# Mutating a minibinder against a HicB-like antitoxin

The target was a Pseudomonadota protein containing the HicB-like antitoxin domain of a toxin-antitoxin system.

Target sequence: MLSYPVILTPDTNGTLLVTCPDLPEVTTFGEDEAEALARAVDALETMIAARIDDREDVPLPSEPGEGQRAVRLSALTAAKVLLYAEMRAQGVRKAELARRLHWHMPQVDRLIDLNHASRLDQIEAALAALGKRLDVTVKAA

Starting minibinder sequence: GDEERKAIEREQRKYIKRATKFYVKRSASEDEAYREMGKFAANLKKEGGFVSDEIKEFIRDFLEKELEKKRRQ

The two are predicted to dock like this:
Amino acid sequence: MLSYPVILTPDTNGTLLVTCPDLPEVTTFGEDEAEALARAVDALETMIAARIDDREDVPLPSEPGEGQRAVRLSALTAAKVLLYAEMRAQGVRKAELARRLHWHMPQVDRLIDLNHASRLDQIEAALAALGKRLDVTVKAA
Amino acid sequence: GDEERKAIEREQRKYIKRATKFYVKRSASEDEAYREMGKFAANLKKEGGFVSDEIKEFIRDFLEKELEKKRRQ
């Protein structure tokens, strides 16, 4: 699970500004807390996707400071981000991962495309090719 | 120094590009996109303490470029 800390700041217009210390490009707002946090999820996923498209590092979440809220990525998005982070950590590029899996490049492209609804078994296969596996836990809400 | 400032500005340009594309895509109007980018720029100044004239010009130019692309769709 990937949860990013966010800071909500009331502004002079009566709206809530939302910023993320780990991703400065995440700057959005809402008329109340629920809207602000929902927009923050959208912004967070969009900006992380843009970093992946740019082949840049995606910062993993820092610990939230006192009083900070958190925005949680969906399980599928989190798995894709963690796959990309593992590829970066090992220096394994898309072409090499495709060779290990005996896949074509577009199949790997789709696994790190946050806008594509990838199959979990393909994400698990890609992680296994990197010597990693997913552990899944169900927690109380 | 100059190299540290240039590194900061390179990162600011990346954040501006990503934010602009997001707001242009999500905004219902060009006026809303301008308002959103104004708030983004104000927050960028607060956190960095300084936003150069070159960065202010880049914000303006890149926003107009993205809005022109949307008009052509």

Every structure and outcome described here was predicted by computation rather than measured.

## 1. Arg18 to Tyr

Binder Arg18, in helix 1, was changed to Tyr. The arginine had formed salt bridges with target Glu25 and Asp54 and lain against Ala50 and the like-charged Arg51.

Predicted binding trailed that of the starting design, which served as the baseline until a mutant bettered it. The mutant could not be placed reliably, but losing the salt bridges was a plausible cause.

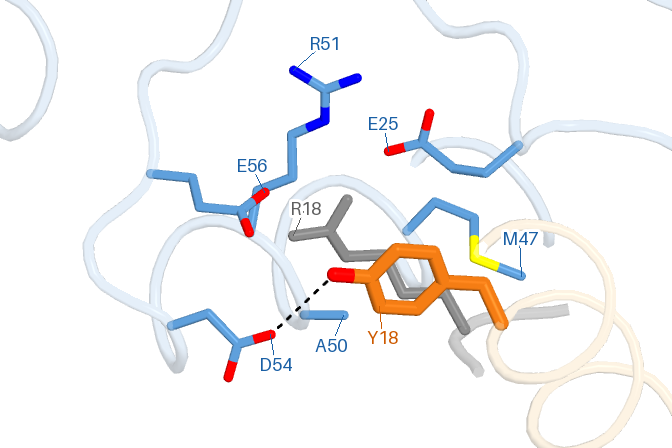
Arg18 to Tyr, with the old side chain gray, the new one orange, and target residues including Glu25, Arg51 and Asp54 blue. Dashes in these pictures mark polar contacts in a single prediction; the description keeps to bonds found in a majority of the models.

## 2. Arg18 to Trp

Binder Arg18, the partner of target Glu25 and Asp54, became Trp.

Per the model, this mutation sharply lowered affinity, and it was discarded. No dependable pose emerged. A bulky, neutral ring was presumably a poor substitute for a flexible cation between two acids.

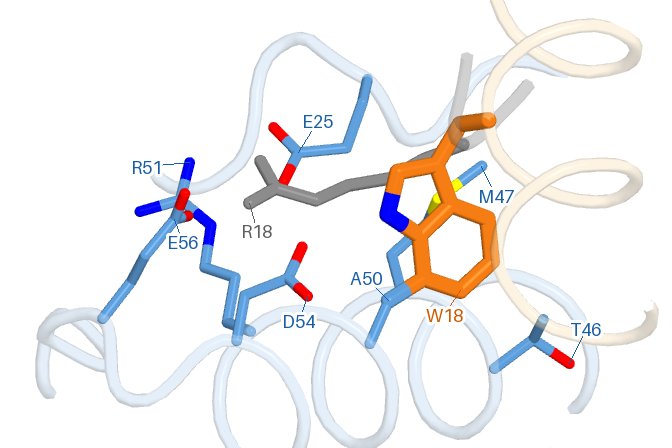
Arg18 to Trp beside target Glu25, Ala50, Arg51 and Asp54.

## 3. Phe22 to Thr and Glu47 to Ala

Binder Phe22 became Thr, and Glu47 became Ala. Phe22, in helix 1, had covered Asp42, Ala43, Thr46 and Met47 on a target helix, whereas Glu47, in helix 2, had no consistent partner.

The pair weakened predicted affinity and was not kept. Its placement was uncertain. Threonine may have left the helical patch poorly covered, although neither mutation was tested alone.

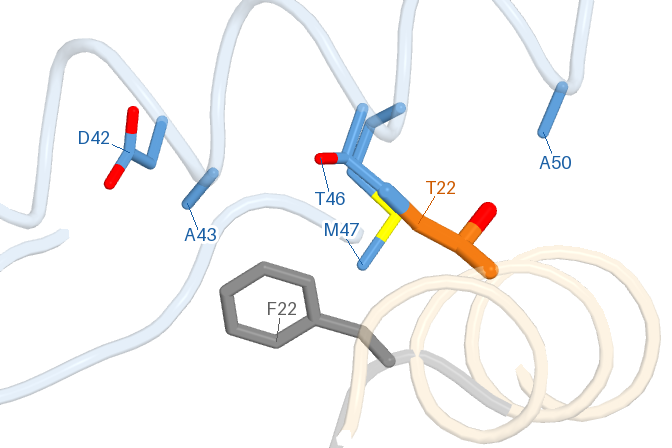
Phe22 to Thr beside target Asp42, Ala43, Thr46 and Met47.

## 4. Arg18 to Ser and Lys39 to Ile

Ser replaced binder Arg18, and Ile replaced Lys39 in helix 2. The arginine had bridged target Glu25 and Asp54, while the lysine had paired with target Asp11 and touched Phe29.

This mutant showed reduced binding in the prediction, so the baseline stood. Its contacts were unresolved, but removing either positive charge could have hurt against these acidic partners.

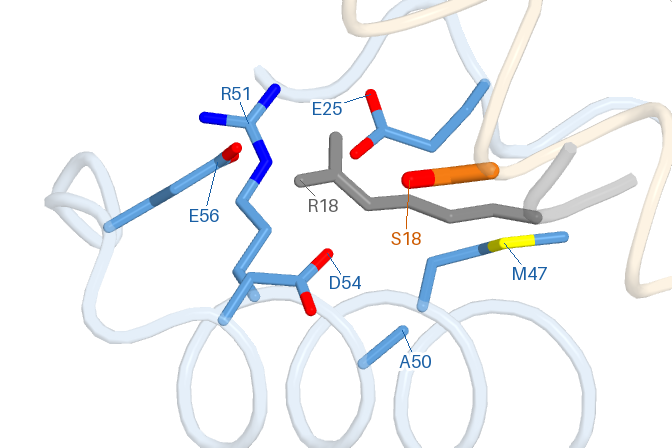
Arg18 to Ser near target Glu25, Arg51 and Asp54.

## 5. Glu36 to Leu

Binder Glu36, in helix 2, became Leu. The glutamate had rested on Phe29 in a target strand and formed a salt bridge with target Arg39.

With this mutation, predicted affinity rose, and Leu36 entered the baseline. The pose shifted, and leucine kept the Phe29 contact without the salt bridge. A medium-sized nonpolar side chain probably suited the aromatic ring better than a carboxylate did.

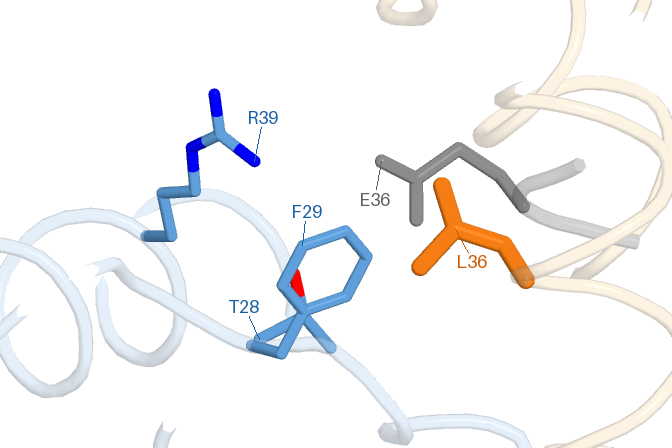
Glu36 to Leu with target Thr28, Phe29 and Arg39.

## 6. Arg18 to Asn

Asn replaced binder Arg18, which in the new baseline still paired with target Glu25 and Asp54 and touched Ala50.

The mutant looked like a step backward in the model and was set aside. It had no trustworthy pose. Asparagine can form hydrogen bonds, but it likely lacked the reach and charge to engage both acids.

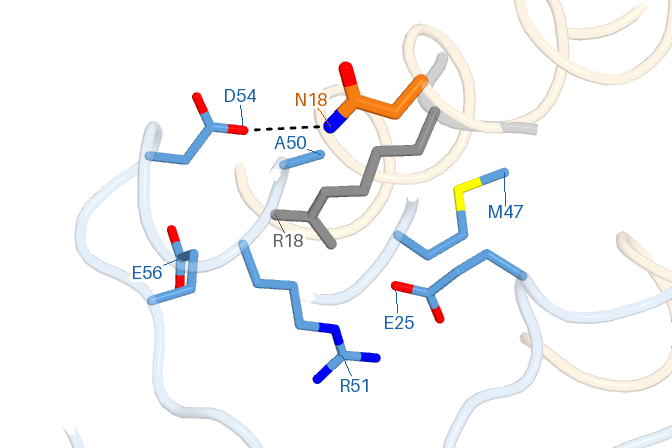
Arg18 to Asn near target Glu25, Ala50 and Asp54.

## 7. Lys14 to Tyr and Glu32 to Pro

Binder Lys14, in helix 1, became Tyr, and Glu32, in helix 2, became Pro. They had made salt bridges with target Glu56 and Arg39, respectively.

Computed binding fell far behind that of the baseline, and both mutations were dropped. The binding mode was unclear. Both charge pairs were removed, and proline, which lacks a backbone amide hydrogen, might also have disturbed helix 2.

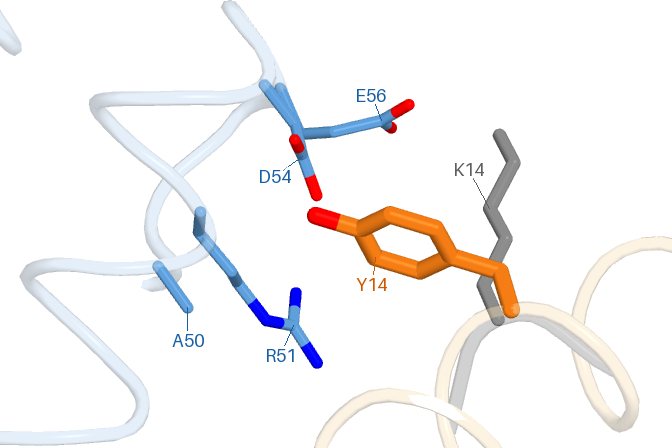
Lys14 to Tyr, laid onto the earlier design's pose, near target Asp54 and Glu56.

## 8. Arg18 to Lys and Lys39 to Arg

Two binder residues traded identities, Arg18 becoming Lys and Lys39 becoming Arg. Arg18 had bridged target Glu25 and Asp54, and Lys39 had paired with target Asp11 while touching Leu17.

Per the model, the swap greatly lowered affinity, and it was rejected. No reliable structure showed which mutation was responsible. Because charge was conserved, side-chain shape or hydrogen-bond geometry probably mattered at one or both sites.

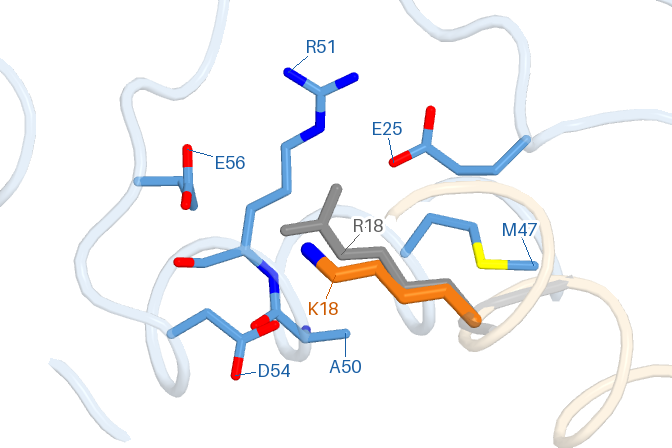
Arg18 to Lys, laid onto the earlier design's pose, near target Glu25 and Asp54.

## 9. Glu47 to Tyr

Binder Glu47, which had made no lasting contact with the target, became Tyr.

The mutation improved predicted affinity and was carried forward. Tyrosine lay against target Pro21 and Pro24 and hydrogen-bonded to the backbone of Cys20. Aromatic rings pack well against proline, so the gain likely came from extending the interface onto this loop.

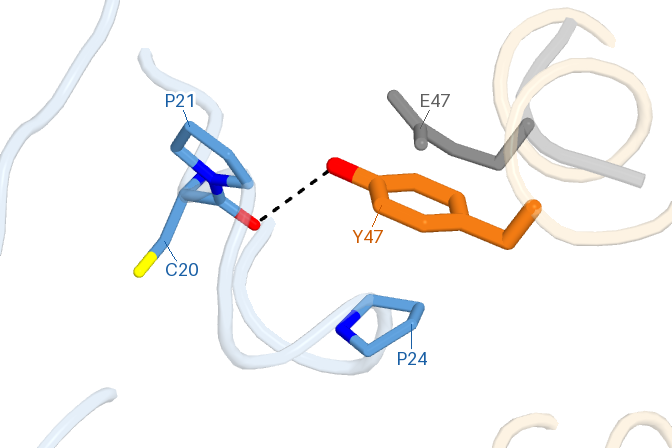
Glu47 to Tyr with target Cys20, Pro21 and Pro24.

## 10. Tyr15 to Val and Gly48 to Tyr

Binder Tyr15 became Val, and Gly48 became Tyr. Tyr15, in helix 1, had leaned on target Pro24 and Glu25, while Gly48, in helix 2, had no regular partner.

This mutant showed improved binding in the model and became the baseline. Val15 kept both contacts, and Tyr48 only grazed target Pro24. Binder Asn43 gained a hydrogen bond to the Pro24 backbone and binder Tyr47 reached target Asp22, while binder Arg18 stopped packing against Glu25 but kept the salt bridge. The pair may have seated the binder better around the loop, though neither mutation could be credited alone.

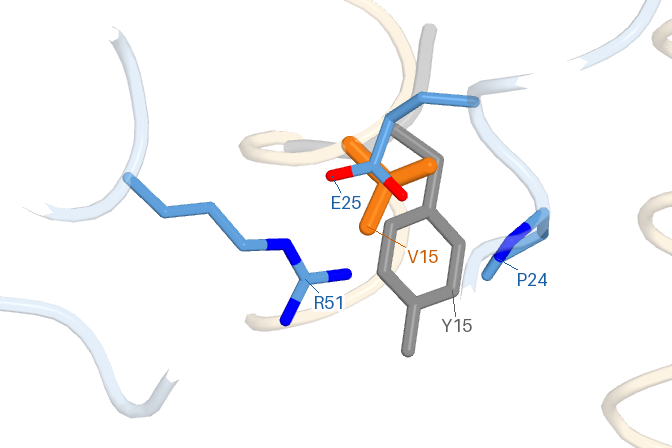
Tyr15 to Val with target Pro24, Glu25 and Arg51.

## 11. Arg18 to Phe

Phe replaced binder Arg18, which had paired with target Glu25 and Asp54 and contacted Ala50 and Arg51.

With this mutation, modelled affinity fell steeply, so arginine stayed. The ring sat against target Ala50, Arg51 and Asp54 but could form no salt bridges. Binder Tyr23 and Tyr47 also lost touch with target Met47 and Asp22, respectively. Packing apparently could not replace charge pairing here.

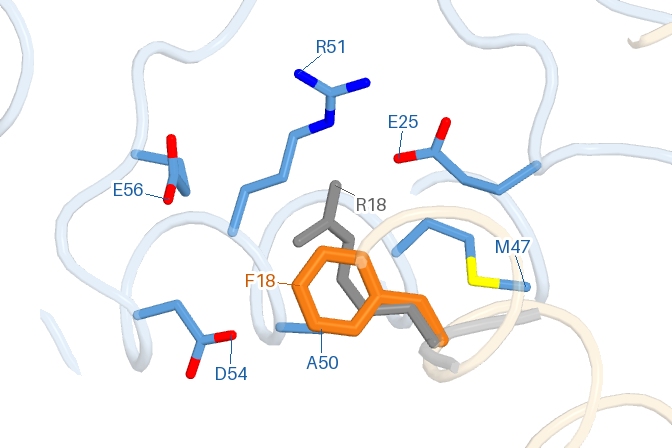
Arg18 to Phe among target Glu25, Ala50, Arg51 and Asp54.

## 12. Tyr23 to Ile and Tyr47 to Phe

Binder Tyr23, in helix 1, became Ile, and Tyr47 became Phe. Tyr23 had hydrogen-bonded to the backbone of target Glu25 and Thr27 and pressed against Thr27 and Met47. Tyr47 had covered target Pro21, Asp22 and Pro24.

The mutant looked like a large improvement in the prediction, and both mutations joined the baseline. Ile23 only brushed Thr27, and Phe47 retained Pro24. Binder Arg26 gained a hydrogen bond to target Thr46, while binder Arg35 lost target Thr15 and Phe29, and binder Phe40 lost Pro24.

These sparser contacts did not explain the gain. Relief of crowding, or of the cost of burying a hydroxyl, was possible at either site.

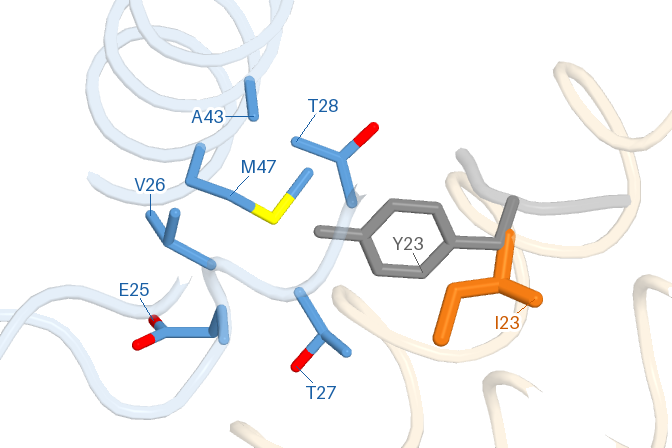
Tyr23 to Ile with target Glu25, Thr27 and Met47.

## 13. Phe40 to Ile

Binder Phe40, a helix 2 residue resting on target Thr27, became Ile.

Predicted binding trailed that of the baseline, and Phe40 remained. Isoleucine still touched Thr27, and binder Arg35, Asn43 and Phe47 gained contacts with target Phe29, Pro24 and Pro21, respectively. Nothing in these contacts accounted for the decline, though a flat ring may have fitted better than a branched chain.

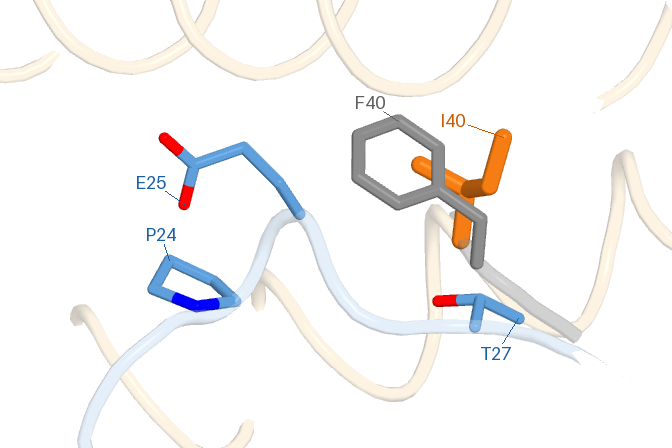
Phe40 to Ile with target Pro24, Glu25 and Thr27.

## 14. Arg35 to Met and Phe47 to His

In binder helix 2, Arg35 became Met and Phe47 became His. Arg35 had formed a salt bridge with target Asp11 and touched Asn13, while Phe47 had lain on target Pro24.

Per the model, the pair did not appreciably alter affinity, and the baseline was kept. Met35 met target Phe29, and His47 stayed on Pro24. The new nonpolar contact may have offset the lost salt bridge.

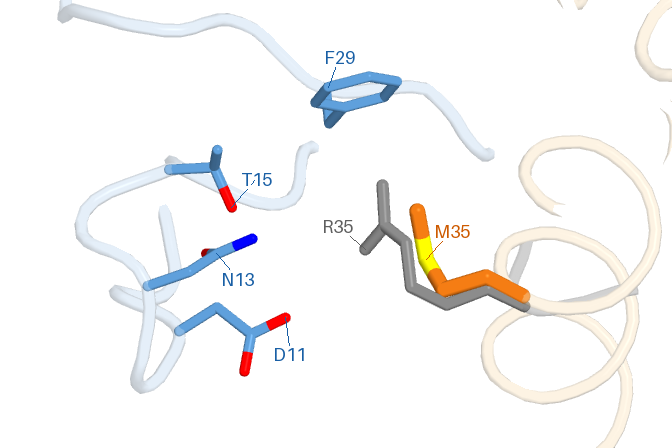
Arg35 to Met with target Asp11, Asn13 and Phe29.

## 15. Glu32 to Leu and Leu36 to Phe

Binder Glu32 became Leu, and Leu36 became Phe. Both had contacted target Phe29, and Leu36 had also reached Thr28.

The combination weakened predicted affinity and was not adopted. Leu32 made no persistent contact, and Phe36 kept Phe29 but lost Thr28, although binder Lys39 now touched Phe29. Either mutation might have loosened the fit along this target strand.

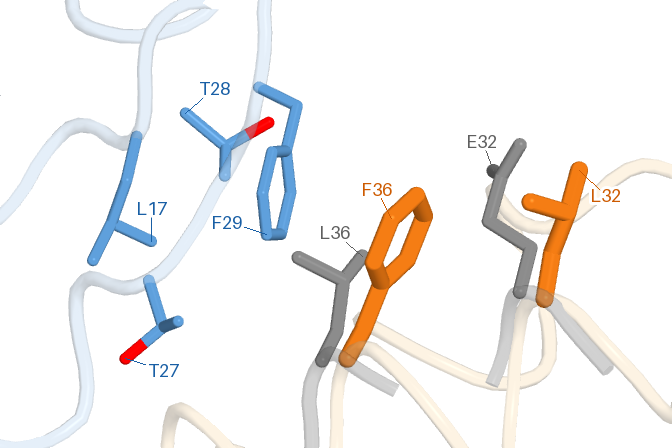
Leu36 to Phe and Glu32 to Leu near target Thr28 and Phe29.

## 16. Phe47 to His

Binder Phe47, which had rested on target Pro24, became His with no accompanying mutation.

The mutant showed essentially unchanged binding in the model, so Phe47 was retained. Histidine made the same contact, suggesting that a flat ring against the proline mattered more than strong hydrophobicity.

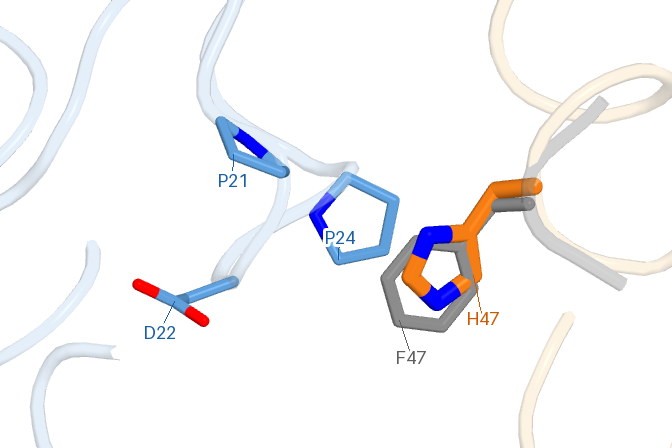
Phe47 to His with target Pro21, Asp22 and Pro24.

## 17. Phe22 to Trp and Asn43 to Tyr

Binder Phe22 became Trp, and Asn43, in helix 2, became Tyr. Phe22 had covered target Asp42, Ala43, Thr46 and Met47, and Asn43 had touched target Thr19.

With these mutations, computed affinity fell, and neither was kept. Trp22 added target Thr28 and a hydrogen bond to Asp42, while Tyr43 added target Cys20 and Pro24, bonding to the Cys20 backbone. Binder Arg26, however, lost its hydrogen bond to target Thr46. That loss, or crowding by either larger residue, may have outweighed the additions.

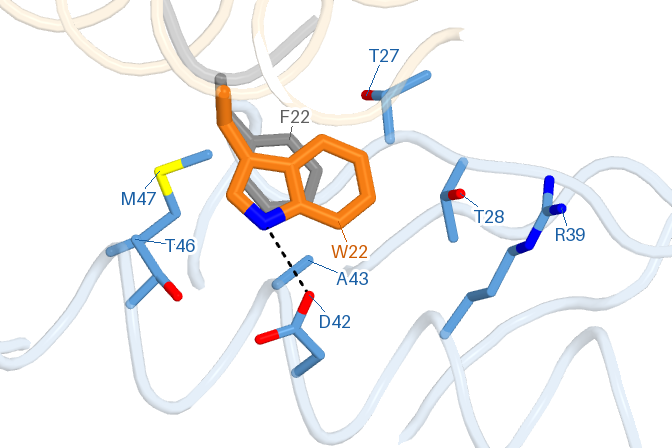
Phe22 to Trp with target Thr28, Asp42, Thr46 and Met47.

## 18. Arg18 to Met and Phe22 to Thr

Met replaced binder Arg18, and Thr replaced Phe22. The arginine had bridged target Glu25 and Asp54, and the phenylalanine had covered the patch around target Ala43 and Met47.

The mutant looked like a major step backward in the prediction and was discarded. It could not be positioned with confidence, probably because two neighboring anchors on helix 1 were removed together.

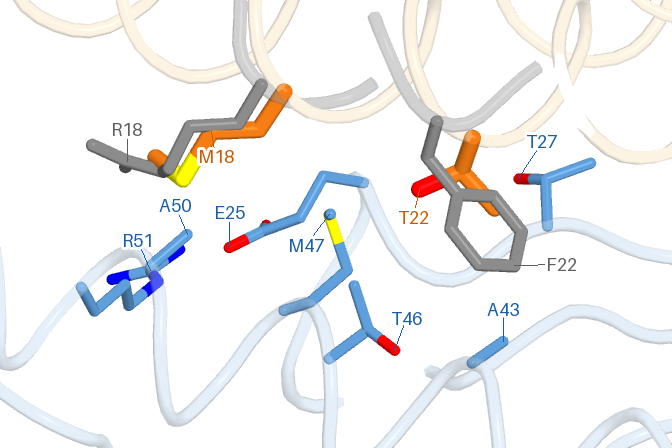
Arg18 to Met and Phe22 to Thr near target Glu25, Ala43, Met47 and Ala50.

## 19. Arg35 to Met

Binder Arg35, which had paired with target Asp11 and touched Asn13, became Met on its own.

Predicted binding resembled that of the baseline, which stayed in place. Methionine again lay against target Phe29. The salt bridge may have been dispensable because binder Lys39 also paired with Asp11.

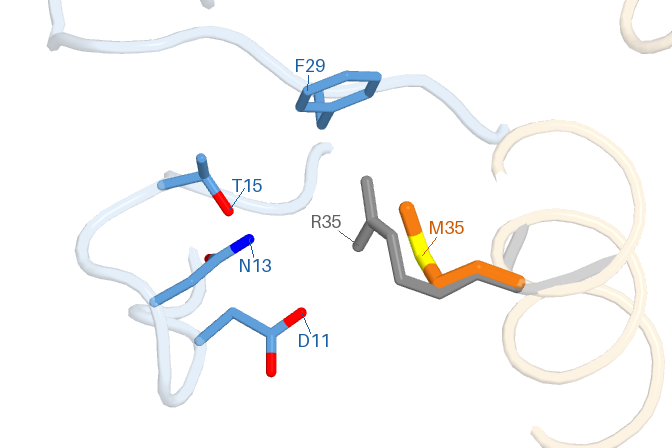
Arg35 to Met beside target Asp11, Asn13, Thr15 and Phe29.

## The best design and what the predictions favored

Mutant 12 was the best of the series, with predicted binding far above that of the start. It differed from the starting binder by Tyr15 to Val, Tyr23 to Ile, Glu36 to Leu, Glu47 to Phe and Gly48 to Tyr.

Final sequence: GDEERKAIEREQRKVIKRATKFIVKRSASEDEAYRLMGKFAANLKKFYGFVSDEIKEFIRDFLEKELEKKRRQ

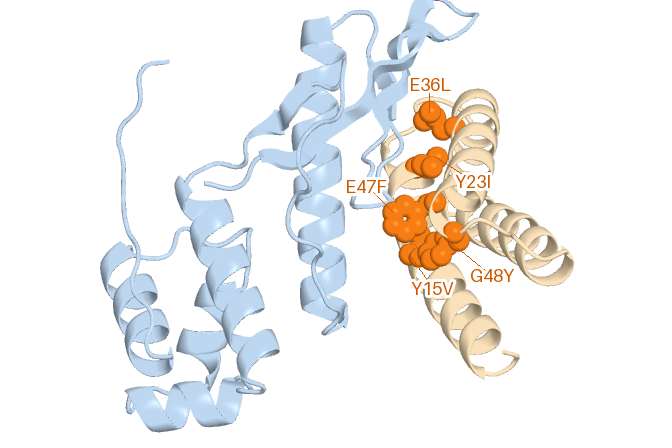
The final complex, with the target pale blue, the binder pale orange and side chains that differ from the start as orange spheres.

On binder helix 1, the predictions favored Arg18 between target Glu25 and Asp54. Every mutant that replaced it fared worse, including one that kept the charge alongside a second mutation. Phe22 covered the target helix around Ala43 and Met47, and both smaller and larger replacements lost ground, though only paired mutations tested this. Binder Lys14 and Arg26 supplied salt bridges to target Glu56 and Asp42. Aliphatic Val15 and Ile23 were favored over tyrosines, each as part of a pair.

On binder helix 2, the predictions favored Leu36 against target Phe29, Phe40 against Thr27, and a ring at position 47 against Pro24, where Phe and His served about equally. Binder Lys39 paired with target Asp11, while position 35 accepted Arg or Met.

Overall, the models favored positive side chains facing the target's acids and well-fitted nonpolar or aromatic groups between them. They argued against giving up binder Arg18, introducing Ile at position 40, or assuming that larger residues and extra contacts would strengthen binding.